A single methionine lies exposed on a strand at this site on protein DPCD from Neoptera. With a neighbouring isoleucine and valine it forms a small hydrophobic patch, bordered by arginines and polar loops. The binder is a helical minibinder of 66 residues.

Target sequence: MTLESNLANMSISGGSIPWLEKVKSAEKTCIIQDGKRKVHYKFDENEEMAEEYNMQTDVLVRRAWRRRGALKKDSDWEVELGDPEPMAVQNSGGGIGLMEANNMPYVVKRITRGNIEWRIRNLHYPLETYSVTATPSENCITVRTTNKKYFKKLFVPELERVGLVPKQENISFAHNLNVLIIMYKKPPEVLQAEQAVLAMIKSVKTIKNPDELPCNPS

Starting binder: QEFSEEDLRFFERFFRRARERGLSFEEAFREARDNPEFNFRFFRRFGDLSEEEERRVFERLAERFQ

Here is the predicted structure of the unmutated complex.
């Protein structure tokens, strides 16, 4: 299937790009604050998402999810994308700040215009010990060390949403000062889906009073 | 603190090409962040920076290679 054929088929059914239909159907609230477009999505009673875009570049800088389990209890927001908030250490809630204090490895995901980026901090092994490989059957990038002391699957929902799997040729990585940085080059299908989402959220009426709705996980 | 000769040649070429194409600062910065070869050399030299700090360091680097 070509990109053009896939997109044409998916715009109506939702079977090949359920993500765009999910975003289109979501109840959305948008505010502009501190140079950011902040968007809250309610998908159903059990699933919400919050995003922040840089207003000048339209680059996604933060995304977090709140999902309720079968017991319908509220849960904390889980950050998928964005640098960790330093204030989380103050509350000792077991967040990313606590992992930094304990020197445990942790992953931070970033997005640029052309790449998806992961930084795995607190990884103390030499560059030659890392294996960073595409695992298409699991829609992930697999990170492991030859000494077998570190293993991580980095799932790539951006690819899954457009019916693609990770390809080794799009992966680049480097290590410095105990951080492993991994970059994945976005294929055109991902770029097009991003533009479709941006068009949808830019059409949403903007609310100037941020106290009207809870938008932001910390 | 000092760049290798290979890194100096790479940065010089990158900024020369940006000037030849008439890129603004924002356009050049975006291209640098999206270029793994630039990004990894930048990362090796300057370490793990916030996005705001990366921008400030990139500005100083661009001035050096003007």
């Amino acid at each position: 299937m070509t990109l053009e054929s896939n997109l044409a088929n998916m715009s109506i059914s939702g079977g090949s790009i359920p993500w765009l239909e999910k975003v289109k159907s979501a109840e959305k609230t948008c505010i502009i604050q501190d140079g950011k477009r902040k968007v809250h999505y309610k998908f159903d009673e059990n699933e919400e998402m919050a995003e922040e875009y840089n207003m000048q570049t339209d680059v996604l800088v933060r995304r977090a999810w709140r999902r309720r389990g079968a017991l319908k209890k509220d849960s904390d927001w889980e950050v998928e994308l964005g640098d960790p908030e330093p204030m989380a250490v103050q509350n000792s809630g077991g967040g990313i700040g606590l992992m930094e204090a304990n020197n445990m490895p942790y992953v931070v995901k970033r997005i640029t215009r052309g790449n998806i980026e992961w930084r795995i901090r607190n990884l103390h092994y030499p560059l030659e010990t890392y294996s960073v490989t595409a695992t298409p059957s699991e829609n992930c990038i697999t990170v492991r060390t030859t000494n077998k002391k570190y293993f991580k699957k980095l799932f790539v929902p951006e690819l899954e949403r457009v019916g693609l799997v990770p390809k080794q040729e799009n992966i680049s990585f480097a290590h410095n000062l105990n951080v492993l940085i991994i970059m994945y080059k976005k294929p055109p299908e991902v770029l097009q889906a991003e533009q479709a989402v941006l068009a949808m959220i830019k059409s949403v009426k903007t609310i100037k009073n941020p106290d009207e709705l809870p938008c932001n996980p910390s | 603190q000092e760049f290798s000769e290979e890194d100096l040649r790479f940065f010089e070429r990158f900024f020369r090409r940006a000037r030849e194409r008439g890129l603004s600062f924002e356009e050049a910065f975006r291209e640098a962040r999206d270029n793994p070869e630039f990004n990894f050399r930048f990362f090796r030299r300057f370490g793990d920076l916030s996005e705001e700090e990366e921008r400030r360091v990139f500005e100083r680097l661009a001035e050096r290679f003007q």

Every structure and outcome here is a computed prediction, and none has been measured at the bench.

The methionine is the target's M183, and the binder's third helix lies over its patch. The second helix meets the target loop around R113, while acidic residues in the fourth helix and the loop before it face the target's R110, R119 and R121. Each trial edits the baseline, meaning the best design so far, which at first is the starting binder.

## Trial 1: E51L

The binder's E51, in helix 4, rests against the target's R110. With leucine there, predicted binding is much weaker, and the binder can no longer be placed with confidence. Losing a negative charge beside an arginine may be costly in this version of the interface.

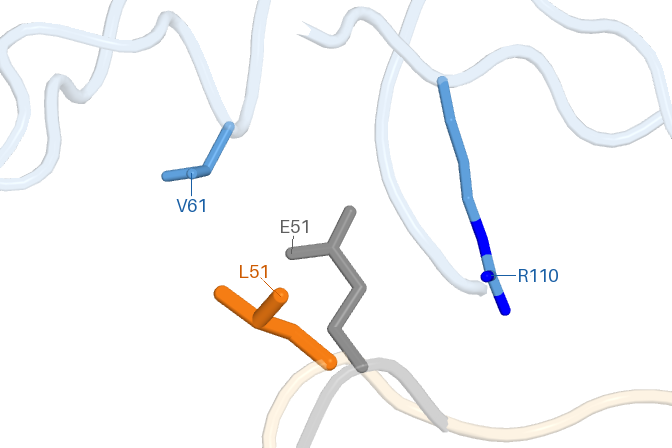
E51L is overlaid on the baseline pose, with the old side chain in gray, the new one in orange and the target's V61 and R110 in blue. The close-ups each come from a single predicted structure, whose polar contacts are dashed; the text goes by what most predictions agree on, which may be fewer bonds.

## Trial 2: E51K

The same glutamate beside the target's R110 now becomes lysine. The variant is far inferior by the score and has no reliable docking position. Repulsion between lysine and arginine is a plausible contributor.

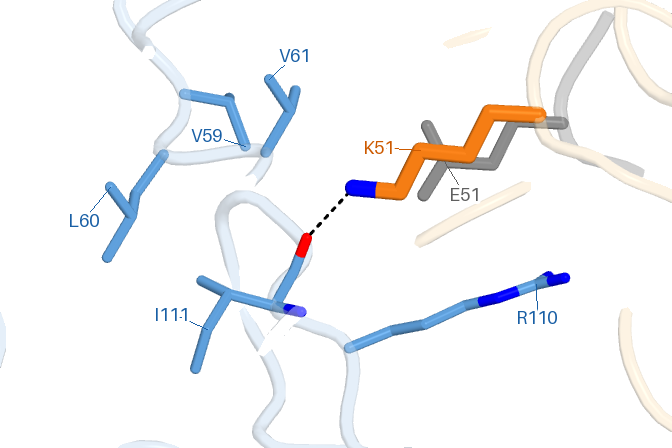
E51K is shown with target residues including V61, R110 and I111.

## Trial 3: S50Y

Tyrosine replaces S50, a binder loop residue that only grazes the target's D83 and R110. Predicted binding is weaker. The ring lies against the target's D83, E85 and P86, and the binder's R44 gains contact with the target's N176. Added contact need not help, and here covering acidic groups that prefer water may cost more than it returns.

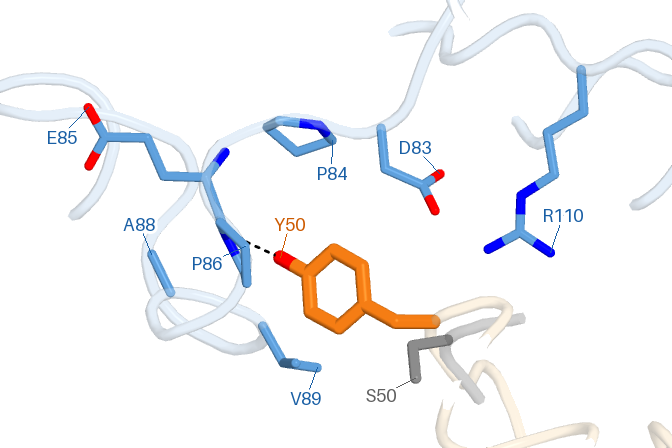
S50Y appears beside the target's D83 to P86 stretch and R110.

## Trial 4: L49D

The binder's L49, also in the loop, hydrogen bonds through its backbone to the target's R110. Aspartate here makes the design far inferior by the score, and its placement becomes uncertain. Since aspartate could make the same backbone bond, the contacts do not explain the loss.

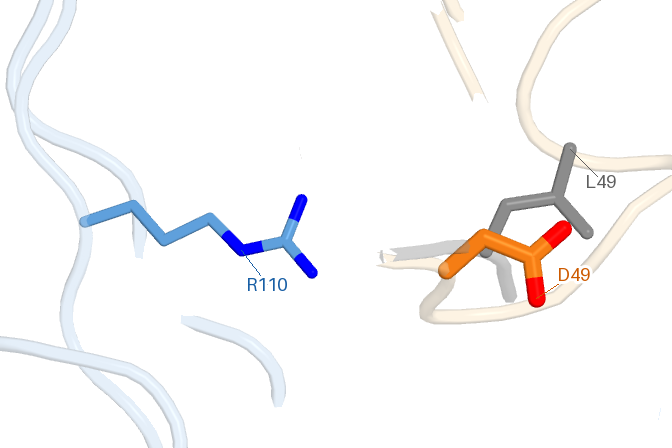
L49D is superimposed on the baseline pose next to the target's R110.

## Trial 5: R33K

In helix 2, lysine replaces R33, which brushes the target's T112 and M183. Predicted binding is essentially unchanged, so the baseline keeps arginine. The lysine settles against the target's T112, suggesting that either long, basic side chain fits this edge.

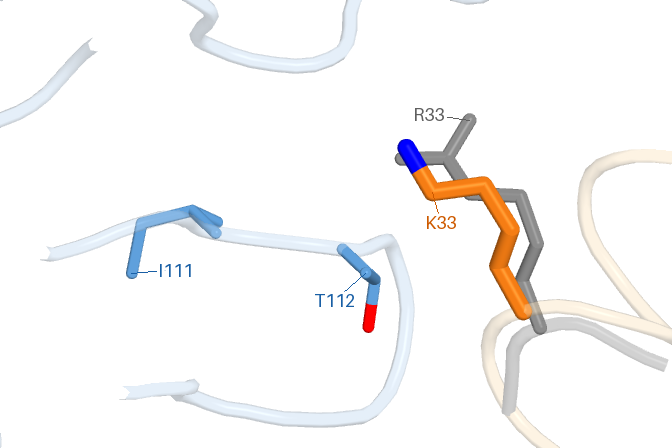
R33K is drawn with the target's I111 and T112.

## Trial 6: F43Y

This edit adds a hydroxyl to F43 in helix 3. The phenylalanine lies against the target's H175, N176, V179 and I181, and its backbone hydrogen bonds to N176. By the score, tyrosine is far inferior. No dependable pose emerges, perhaps because the longer side chain lacks room or its hydroxyl lacks a partner.

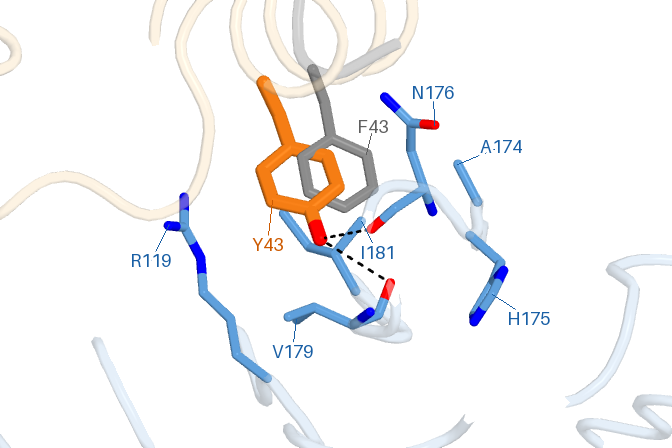
F43Y is shown among target residues including H175, N176, V179 and I181.

## Trial 7: E51W

Tryptophan takes the place of the binder's E51, the glutamate against the target's R110. Predicted binding weakens. The indole only skims the target's N54, D83 and R110, so it seems to give up a favorable charge for little packing in return.

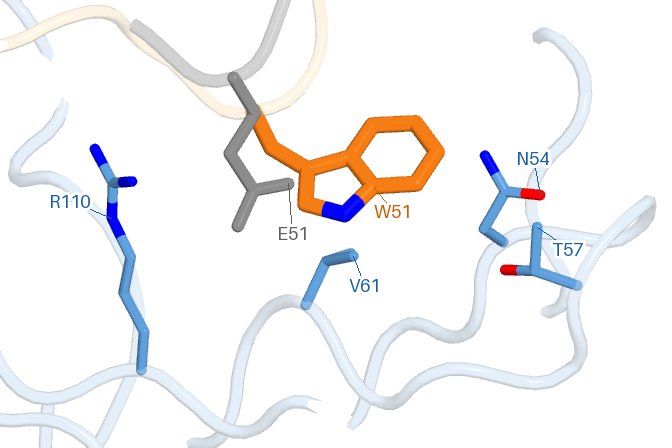
E51W appears with the target's N54, T57, V61 and R110.

## Trial 8: E54R

The binder's E54, in helix 4, forms salt bridges with the target's R110 and R119. Changing it to arginine gives much weaker predicted binding and leaves the complex poorly defined. The likely cause is that a charge attracting both arginines now repels them.

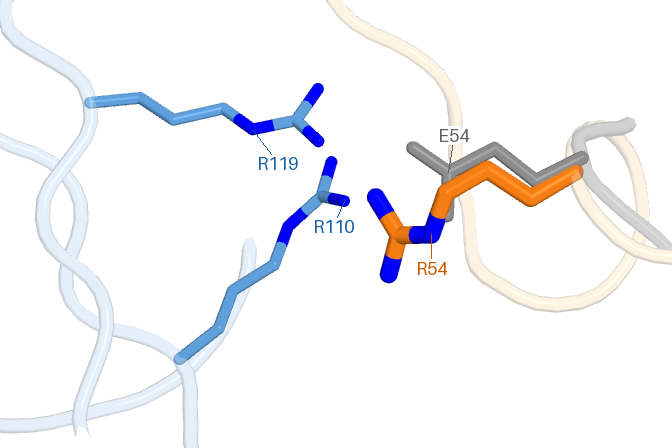
E54R is laid over the baseline pose with the target's R110 and R119.

## Trial 9: N39E+D48F

In helix 3, N39 hydrogen bonds to the target's E117 and touches M183. The binder's loop residue D48 pairs with the target's R119 and R121 and contacts V179. Editing both gives a design far inferior by the score, with no trustworthy pose. Glutamate could repel the target's E117, and phenylalanine cannot make salt bridges, but the two effects cannot be separated.

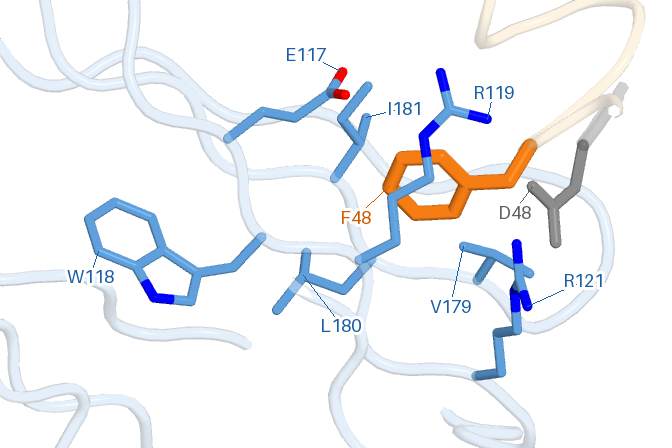
D48F is overlaid on the baseline pose near the target's E117, R119, R121 and V179.

## Trial 10: F43G

Glycine removes the binder's F43 ring from its seat on the target's H175, N176, V179 and I181. Predicted binding is much weaker, and the binder finds no convincing position. Glycine offers no side-chain contact in exchange and may also loosen helix 3.

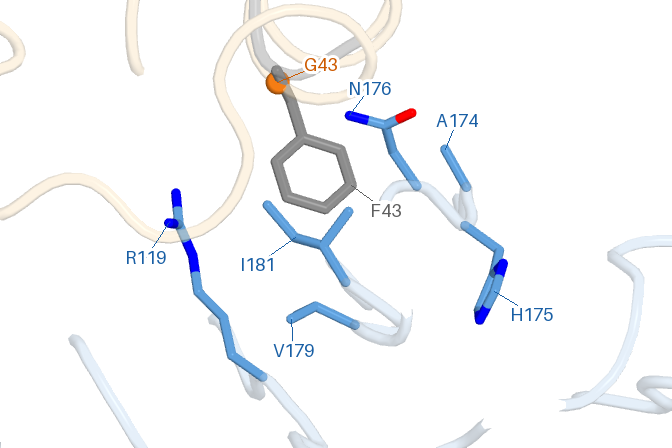
F43G is set on the baseline pose beside the target's H175, N176, V179 and I181.

## Trial 11: R33L+R44S

Two binder arginines change: R33, lightly touching the target's T112 and M183, and R44 in helix 3, whose backbone hydrogen bonds to the target's N176. The pair is inferior by the score. L33 keeps the same faint contacts, and S44 hydrogen bonds to the target's N176, but the binder's F43 loses its backbone bond to that residue. This rearrangement may be the cost, though neither edit is tested alone.

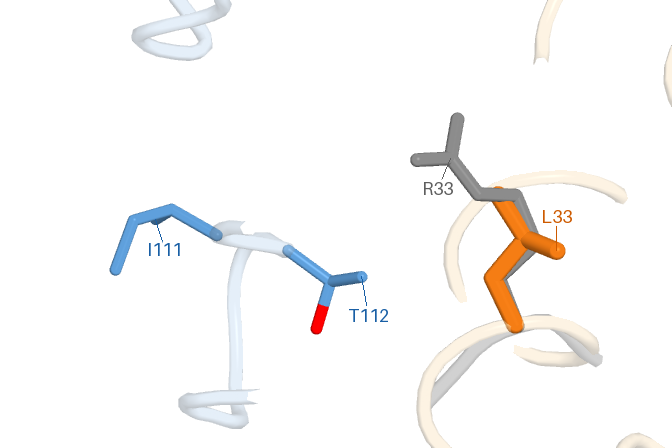
R33L is shown beside the target's I111 and T112.

## Trial 12: D34G

The binder's D34, in helix 2, hydrogen bonds to the target's T112, N115 and the backbone of G114, while nestling against R113. With glycine instead, the design is far inferior by the score and cannot be docked reliably. The carboxylate probably anchors the helix to this loop.

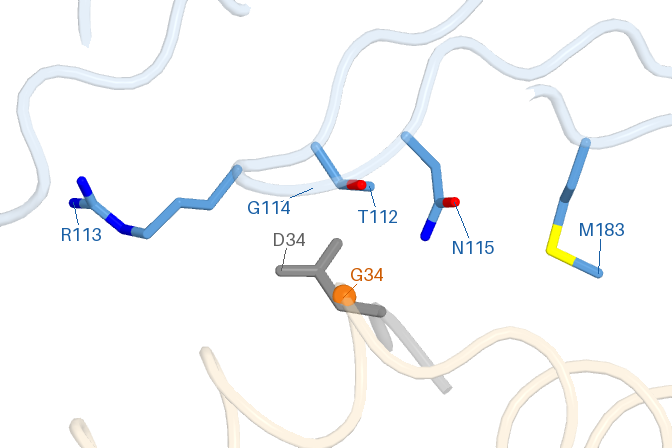
D34G is drawn with the target's T112 to N115 and M183.

## Trial 13: P36S

Serine replaces P36, which sits early in helix 3 against the target's S172 and M183. Much weaker predicted binding follows. Serine scarcely reaches either residue, so proline's ring likely supplies useful packing, and its rigidity may help set the start of the helix.

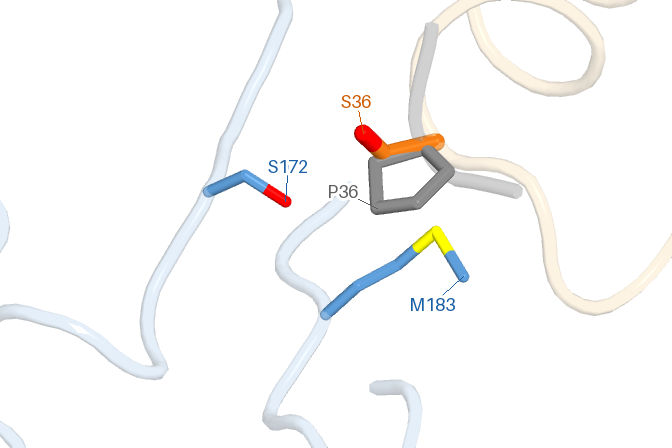
P36S appears with the target's S172 and M183.

## Trial 14: N39V

The binder's N39, hydrogen bonded to the target's E117 and touching M183, becomes valine. Predicted binding is stronger, and N39V enters the baseline. Valine keeps the M183 contact and gives up the hydrogen bond, and the binder's R44 also loses its backbone bond to the target's N176. A compact nonpolar group apparently suits the methionine patch well enough to outweigh both losses.

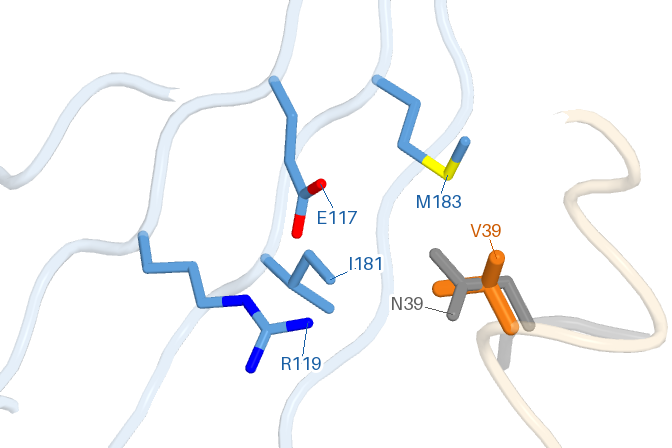
N39V is shown with the target's E117, R119, I181 and M183.

## Trial 15: D34Q

Glutamine replaces the binder's D34 in its hydrogen-bond network with the target's T112, G114 and N115. This variant is far inferior by the score. It keeps the backbone-mediated bonds with G114 and N115 but loses the side-chain bonds to T112 and N115, while the binder's R44 regains its backbone bond to the target's N176. Taken with D34G, this suggests that the loop needs aspartate's short reach, its charge, or both.

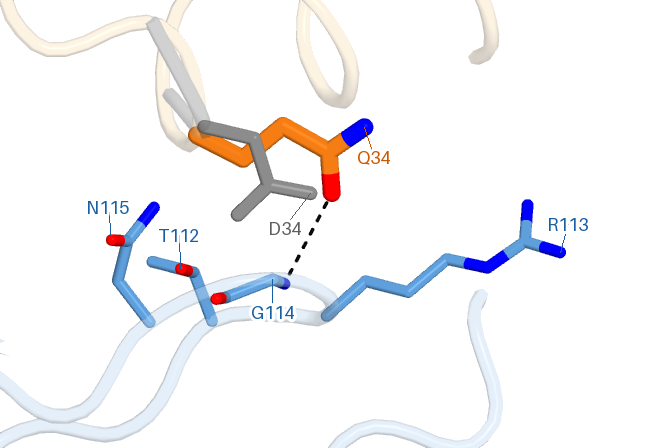
D34Q is drawn against the target's T112, R113, G114 and N115.

## Trial 16: F43S+E51L

Serine replaces the binder's F43, which covers the target's H175, N176, V179 and I181, and leucine replaces E51 beside the target's R110. The combination is superior by the score, and both edits join N39V in the baseline.

S43 hydrogen bonds to the target's N176, and the backbone of L51 bonds to the target's D83. Elsewhere, the binder's V39 reaches the target's I181, and the binder's D34 adds contact with the target's T112 and a bond to the N115 backbone. The binder may be reseating, with serine making room while offering a hydrogen bond, which neither tyrosine nor glycine does in the same way. E51L alone is very unfavorable in the starting binder, so its effect appears to depend on context, and neither edit can take sole credit.

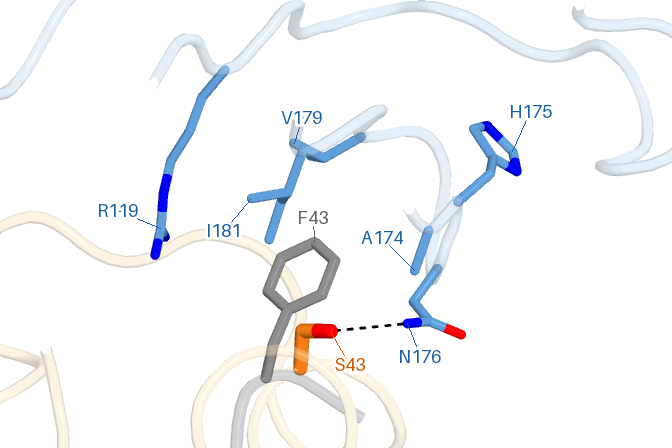
F43S appears with target residues including H175, N176, V179 and I181.

## Trial 17: R44F

The binder's R44, now resting against the target's N176, becomes phenylalanine. Predicted binding is much weaker, and the baseline stands. The ring touches N176 too, so the contacts leave this unexplained, though an aromatic group may be ill suited to this polar spot.

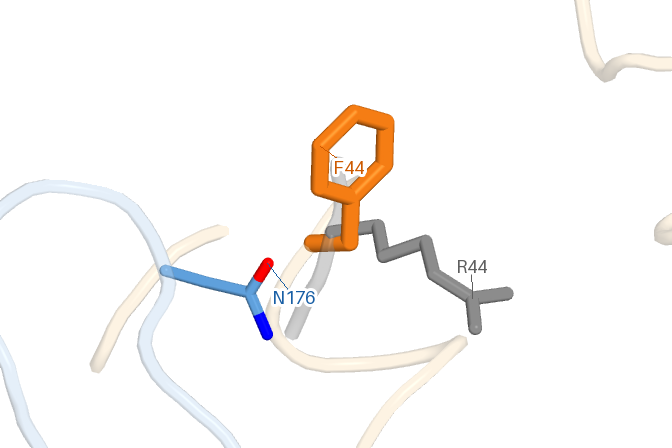
R44F is shown next to the target's N176.

## Trial 18: R30E

In helix 2, R30 lies against the target's T57 and R113, placing two positive charges close together. With glutamate there, predicted binding is stronger, and the edit is kept. E30 contacts the target's V59 and R113 and hydrogen bonds to the R113 backbone, while the binder's R33 gains a bond to the backbone of the target's I111. Relieving the repulsion probably lets helix 2 sit more comfortably on the loop.

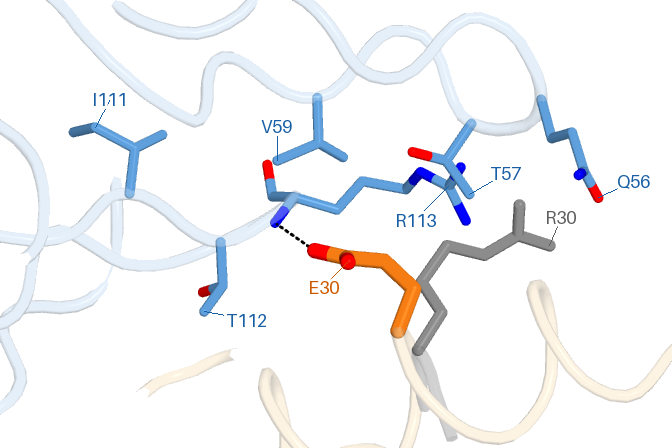
R30E is drawn with target residues including T57, V59, I111 and R113.

## The final design

The best design of the run carries R30E+N39V+F43S+E51L. It is far superior to the start by the score, and its interface is predicted with confidence.

Final binder: QEFSEEDLRFFERFFRRARERGLSFEEAFEEARDNPEFVFRFSRRFGDLSLEEERRVFERLAERFQ

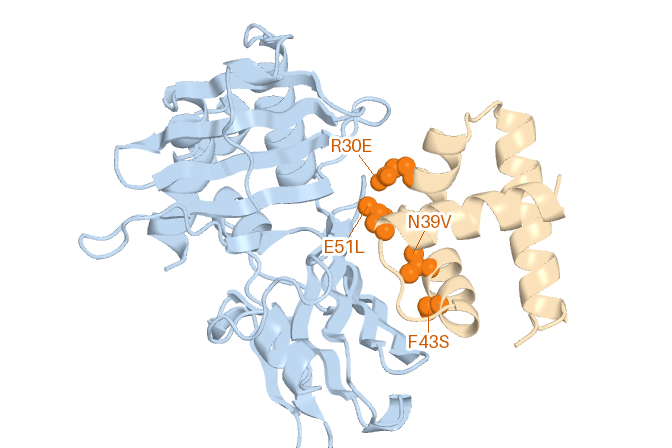
The final complex shows the target in pale blue and the binder in pale orange, with side chains that differ from the start as orange spheres.

The predictions favor a binder with a nonpolar center and acidic flanks. In the center, the binder's P36, V39 and F40 cover the target's M183, and the latter two also reach I181. Proline is preferred to serine at 36 and valine to asparagine at 39, while the broadly packed F40 is never varied. On one flank, the binder's D34 and E30 hydrogen bond to the target loop around R113. On the other, the binder's E54 pairs with the target's R110 and R119, and the binder's D48 with the target's R121.

At binder position 43, a serine bonded to the target's N176 is favored in the company of V39 and L51, so these three are best carried together. Binder position 33 accepts arginine or lysine, and L49, S50 and R44 are best retained. The predictions argue against positive charge at binder positions 30, 51 and 54, glycine at 34 or 43, glutamine at 34, and the aromatic replacements tried at 43, 44, 50 and 51.